Student: The target is a DUF4377 domain-containing protein from Bacteroides: MFFLVVAMLLCRGVAYAYSPSANDPISKSGGIEQDIPPPHIPPPPLPSQIFLHVGEISETPYPMIGAMVWECDNPPVGIEQEESYIFGTMIILRIKGVAAGRYQVDMKWYNPLNPGQPPLGRQTIEVIVQPWP

The starting nanobody, numbered sequentially along its chain, is: QVQLQESGGGSVQAGGSLKLSCAASGRTDGGQDLGWFRQAPGQDREFVATINRAGKQQYADSVKGRFTISRDNAKNTGYLQMNSLKPEDTAVYYCAAIADDYEPSDYEQIYWGQGTQVTVSS

The predicted pose of the binder on its target:
Amino acid sequence: MFFLVVAMLLCRGVAYAYSPSANDPISKSGGIEQDIPPPHIPPPPLPSQIFLHVGEISETPYPMIGAMVWECDNPPVGIEQEESYIFGTMIILRIKGVAAGRYQVDMKWYNPLNPGQPPLGRQTIEVIVQPWP
Amino acid sequence: QVQLQESGGGSVQAGGSLKLSCAASGRTDGGQDLGWFRQAPGQDREFVATINRAGKQQYADSVKGRFTISRDNAKNTGYLQMNSLKPEDTAVYYCAAIADDYEPSDYEQIYWGQGTQVTVSS
């Protein structure tokens, strides 16, 4: 298994044309109708549960949308996120089970090219890490 | 569950050609994204080419113009035509697929083949 560094995401970090710019009528202050949907695309869902043995890495594909990524937000000690890679238009989320246990892992959907911006979405997933028989 | 079987590897001289096949079996219901990756000794596995369900192709810069990915959905098989082979193309080539695993989840999974050796001698 090899890693493609997230360099492709950096090349696409400003390419998303749906960003609320001054030229986007939805981004105008005060004049935007409440029925207009928000300008951003909702996060692609992740599985609600992941099953692993200790030392195993789960690989979950999700669609590439601009520069946005799923990242573990302060994961518990028994869970580590490994470096992702690109498969076509998909990003492969990689989560390693370090110690046996059941974990609630908070995932944040954010733009790594603008890390001061709050995440645009969240999902909590359950990761179950079993010892080997 | 999807199982992948690569074939078509072998030894050729530089400048030669090979065509790799990736036959998919098991539960599939609407197609798969297919990809080829390769790993040379002592190196990390690297991306080579992908073809998505809609037929959009992508290639690593190192193989553009020399390699062509394709698929035959009726045979549930992907292909990698490799032309103008160089010694630097020597590696184990792995087929990969992204497909839906219907039970017990509603999410996509990635599946890997066992690999096929390609050796290009000068």

Tutor: All the structures and outcomes we discuss are computed predictions, not laboratory measurements.

Student: What happens with D33P, G35L, T50S and I98K in the nanobody?

Tutor: Predicted binding is weaker, and the variant has no reliable pose. In the starting design, our baseline, all four positions touch target F87, and I98 in CDR3 also meets target P61 and M90. Lysine may suit that nonpolar patch poorly, though any of the mutations could be responsible.

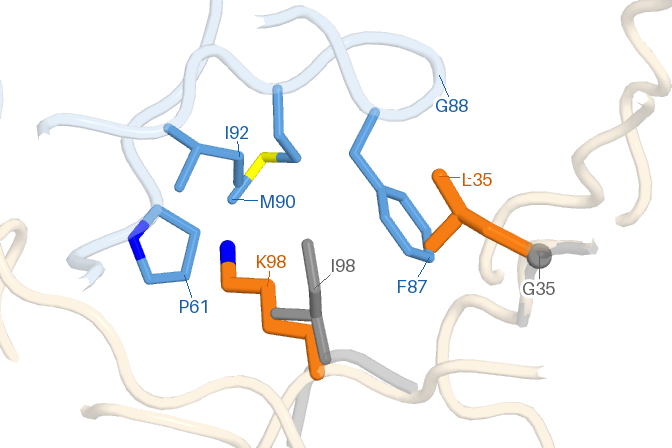
Binder I98K and G35L are overlaid on the baseline pose near target P61, F87 and M90, with old side chains gray, new ones orange and target residues blue. The close-ups each come from a single predicted structure, whose polar contacts are dashed; the text counts only contacts that most of the models share.

Student: And I98L with Q109G, both in CDR3?

Tutor: The pair is expected to hurt, again leaving the pose uncertain. Leucine keeps the hydrophobic character of I98 but branches differently. Q109 only grazes target P61, yet glycine could loosen the loop. Either shape or flexibility might matter.

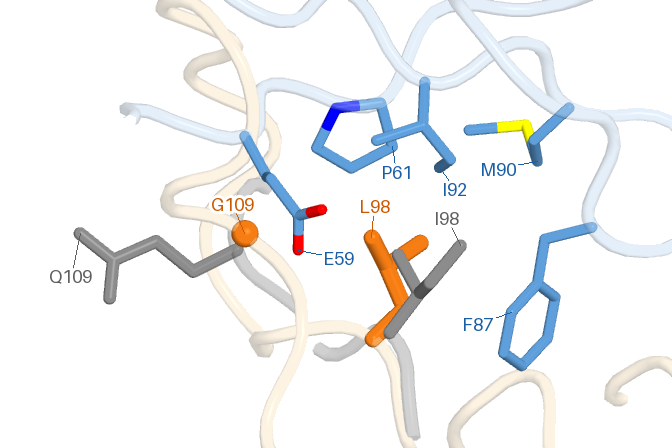
Binder I98L and Q109G are overlaid on the baseline pose near target P61, F87 and M90.

Student: What about Q58N and I110R?

Tutor: This variant is inferior by the score and finds no convincing placement. Q58 in CDR2 rests against target G88, and I110 in CDR3 against target E59 and F87. Arginine might seem a natural partner for E59, but it may sacrifice isoleucine's nonpolar fit with F87.

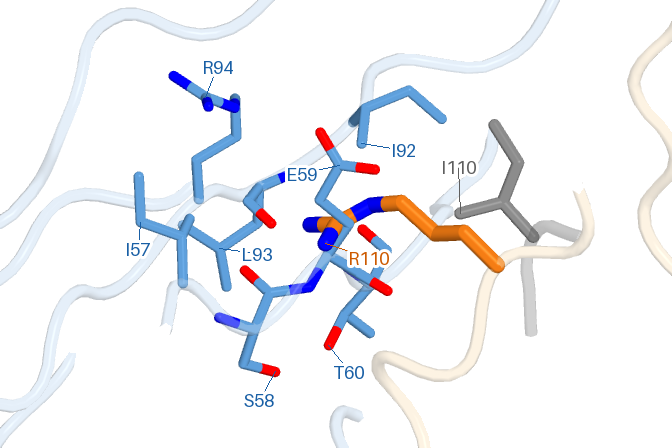
Binder I110R is overlaid on the baseline pose near target E59, T60 and I92.

Student: How do Q57T and E108F fare?

Tutor: They are expected to enhance affinity, and both enter the baseline. In CDR3, E108 meets only target P61, whereas F108 also reaches target P63 and M90. The pose shifts, bringing binder I110 against P61 too. An aromatic ring plausibly suits prolines and methionine better than a carboxylate does. Position 57 in CDR2 has no lasting contact either way, though an indirect contribution remains possible.

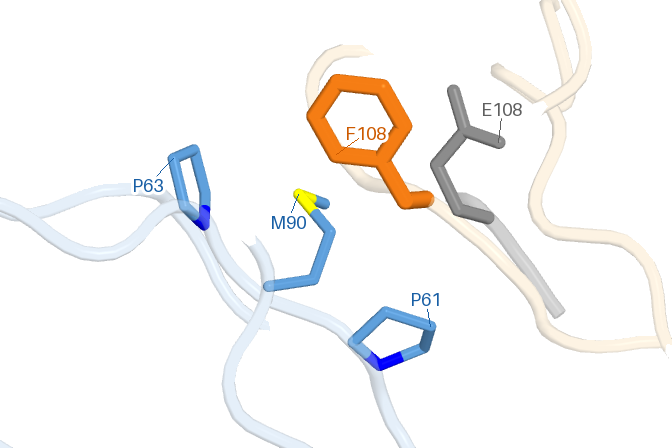
Binder E108F is shown with target P61, P63 and M90.

Student: What comes of D33G, Y107L, F108L and I110L?

Tutor: Predicted binding is much weaker, with no dependable pose. The baseline has D33 on target F87, Y107 on target L46 and P47, and F108 and I110 around target P61. Glycine removes a side chain and the leucines reshape the CDR3 contacts, so staying hydrophobic is apparently not enough.

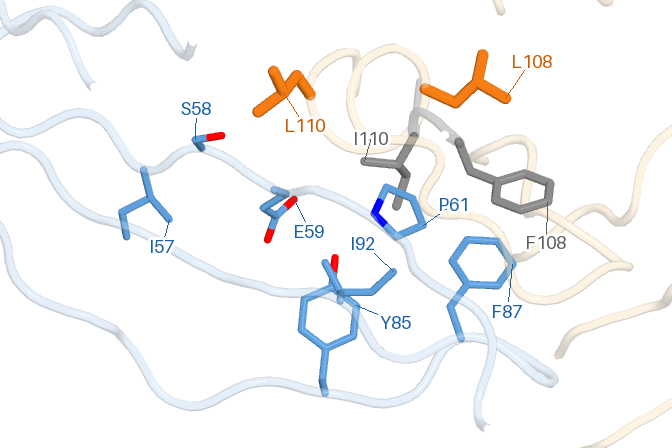
Binder I110L and F108L are overlaid on the baseline pose near target E59, P61 and F87.

Student: And A96M with F108V?

Tutor: Together they are expected to hurt badly, and the placement becomes unreliable. A96 in CDR3 already lies against target F87, so methionine may crowd it. Valine, meanwhile, is probably too short to cover target P61, P63 and M90 as F108 does.

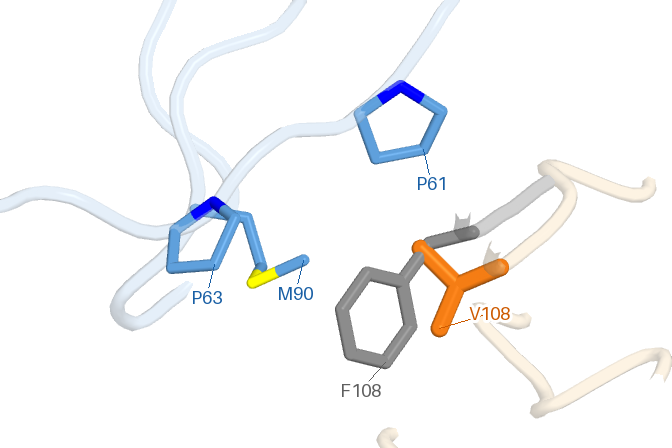
Binder F108V is overlaid on the baseline pose near target P61, P63 and M90.

Student: What do G31V, D33M, Q58D and I98V do?

Tutor: Predicted binding is stronger, so all four carry forward. In CDR1, M33 keeps aspartate's contact with target F87 and adds target G88 and M90, suggesting that a flexible, nonpolar side chain fits here. V98 retains isoleucine's contacts with target P61, F87 and M90. D58 gives up a faint touch on G88, and position 31 makes no consistent contact. M33 is an appealing explanation, but it is not tested alone.

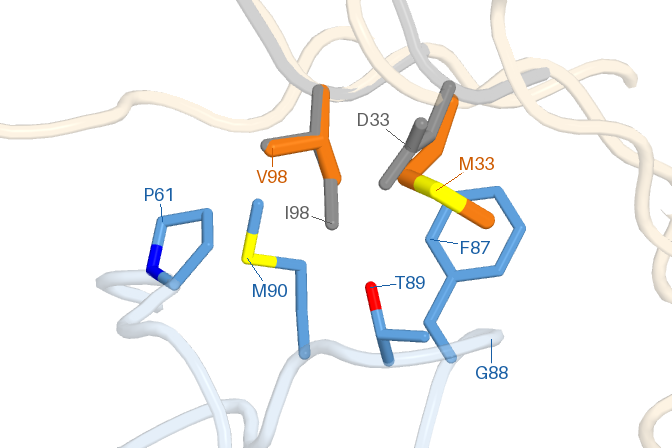
Binder I98V and D33M are shown near target P61, F87, G88 and M90, with the old binder overlaid on the new pose.

Student: How about Q32E and Y107V?

Tutor: The result is superior by the score and becomes the baseline. V107 keeps tyrosine's contacts with target L46 and P47 and adds target P45. A compact hydrophobic side chain may nestle more closely against this proline-rich loop. Position 32 in CDR1 just brushes target M90 before and after, so the contacts reveal little about its role.

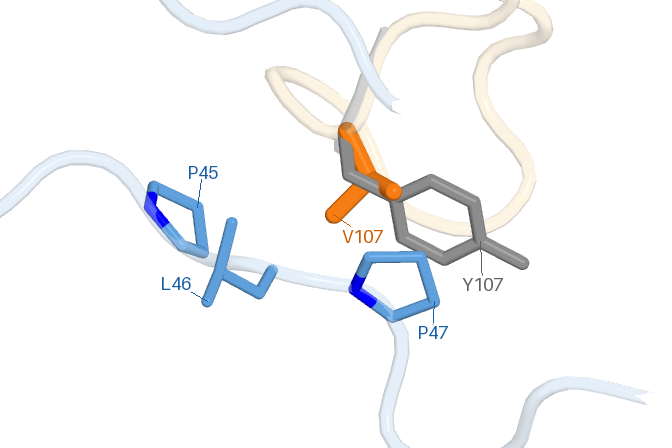
Binder Y107V is shown with target P45, L46 and P47.

Student: What is the effect of L34F and F108T?

Tutor: They are expected to reduce affinity sharply. T108 keeps target P61 but loses target P63 and M90. The pose shifts, with binder V98 leaving M90 and binder V107 leaving target P45 and L46. Position 34 in CDR1 still only skims target F87. The ring at 108 may therefore help seat the rest of CDR3.

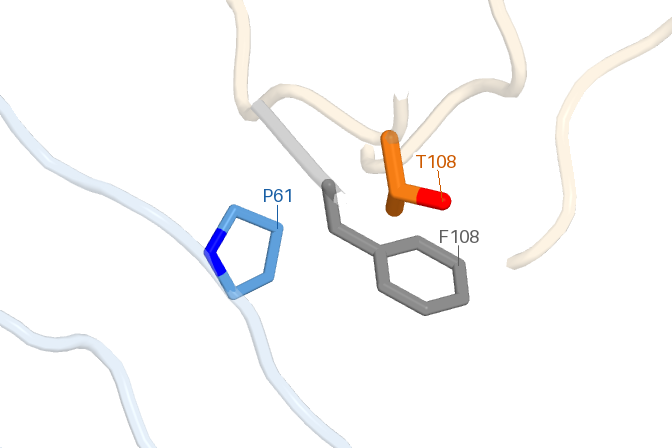
Binder F108T is shown beside target P61, with the old binder overlaid on the new pose.

Student: And G35M with A96I?

Tutor: That variant is far inferior by the score and lacks a trustworthy pose. Binder G35 lightly touches target F87, and A96 sits against it. Enlarging both may fill the space that the target's ring needs.

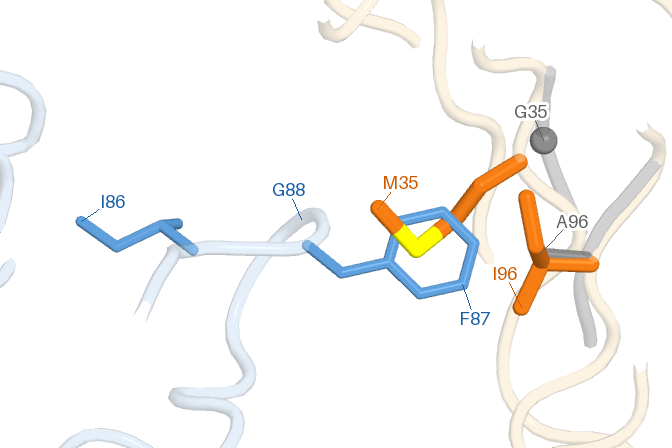
Binder G35M and A96I are overlaid on the baseline pose near target F87 and G88.

Student: What about L34I and G35N?

Tutor: Predicted binding is far weaker, with no clear placement. Both original CDR1 residues make only slight contact with target F87. Asparagine adds bulk and polarity beside the ring, while isoleucine could disturb the nanobody's own packing, but the contacts cannot settle the cause.

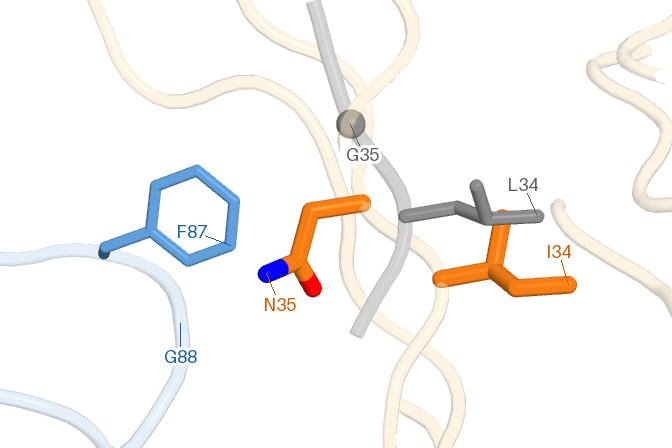
Binder G35N and L34I are shown with target F87 and G88.

Student: How does G35L do alongside T50V?

Tutor: The combination is expected to hurt greatly, and no reliable pose emerges. T50 in CDR2 lies against target F87 and G88, and valine has a similar shape without the hydroxyl. Leucine at 35 is the larger change and may obstruct F87, though the lost hydroxyl could also matter.

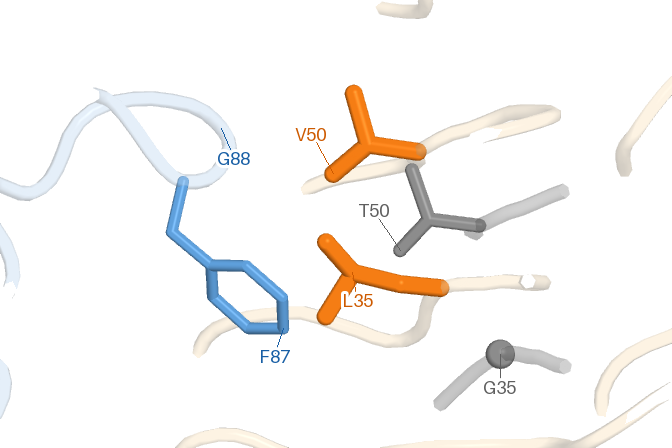
Binder T50V and G35L are shown with target F87 and G88.

Student: What happens with A97G and F108Q?

Tutor: A large reduction in affinity is expected. Q108 merely grazes target T60, P61 and M90, replacing phenylalanine's firm packing, and binder V98 loses M90. Position 97 in CDR3 keeps its marginal contact with target F87. Glutamine has length, but seems a poor substitute for a broad nonpolar face.

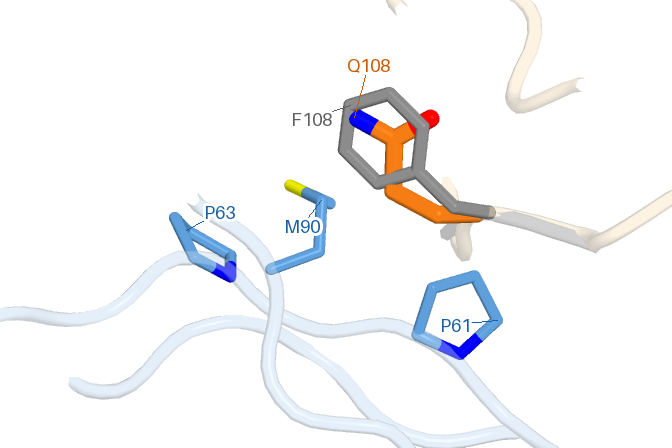
Binder F108Q is shown with target P61, P63 and M90.

Student: And E32S, G35D, S105I and V107T?

Tutor: By the score, this is much inferior. D35 packs against target F87 and hydrogen-bonds to the backbone of target G88, and binder P104 gains target P47. However, binder T50 loses F87, and S32 drops the faint contact with target M90. I105 skims target P45 as serine does, while T107 keeps valine's contacts. The contacts do not clearly explain the loss, but partly burying aspartate's charge may cost more than its hydrogen bond returns.

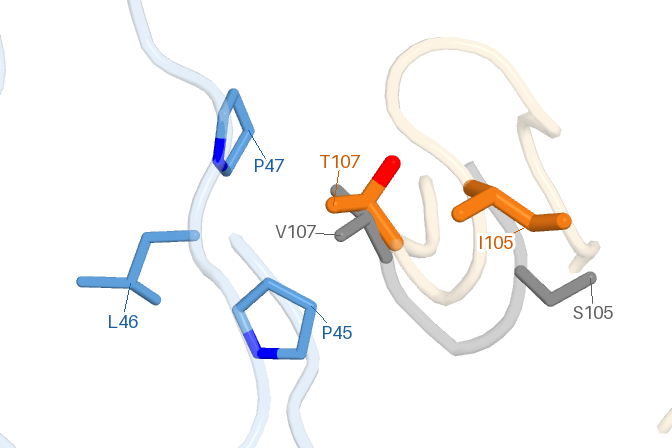
Binder V107T and S105I are shown with target P45, L46 and P47.

Student: What about V98W and I110D?

Tutor: Predicted binding is considerably weaker, and the pose is unresolved. V98 and I110 both lie against target P61 and F87. Tryptophan may be too bulky there, while aspartate removes nonpolar surface and could repel target E59.

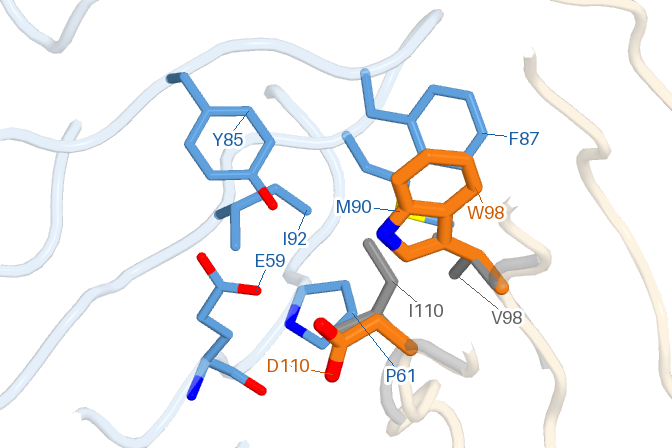
Binder I110D and V98W are overlaid on the baseline pose near target E59, P61, F87 and M90.

Student: Which design is best overall?

Tutor: The baseline carrying G31V, Q32E, D33M, Q57T, Q58D, I98V, Y107V and E108F. It is far superior to the start by the score, and its interface is predicted with confidence: QVQLQESGGGSVQAGGSLKLSCAASGRTDGVEMLGWFRQAPGQDREFVATINRAGKTDYADSVKGRFTISRDNAKNTGYLQMNSLKPEDTAVYYCAAVADDYEPSDVFQIYWGQGTQVTVSS

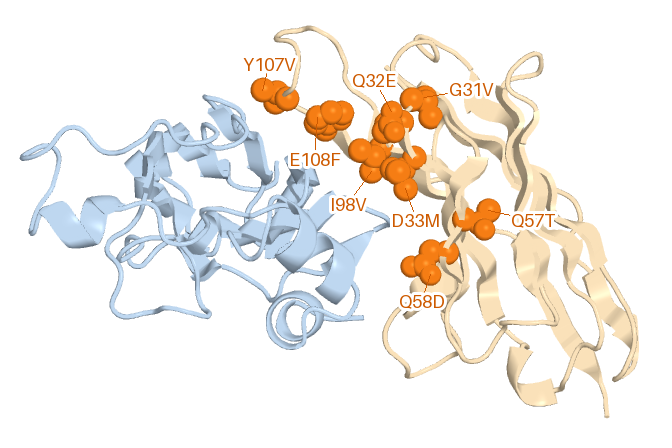
The final complex has the target in pale blue, the binder in pale orange and the side chains that differ from the start as orange spheres.

Student: So what does this target want from a binder?

Tutor: The predictions favor close, mostly nonpolar packing around target F87 and P61. Binder M33, framework F37, T50, A96, V98 and I110 surround F87. That suggests a flexible hydrophobic residue at 33, an aromatic at 37, small residues at 35 and 96, and compact, beta-branched ones at 50, 98 and 110.

At binder 108 they favor phenylalanine, spanning target P61, P63 and M90. At 107 they favor valine along target P45, L46 and P47, with binder D106 also against P45. Framework W112 adds a hydrogen bond to target E59.

They disfavor enlarging G35 or A96, putting charge or much bulk at 98, putting charge at 110, and trading F108 for a smaller or polar residue. Since every variant combines mutations, these preferences for individual positions remain inferences.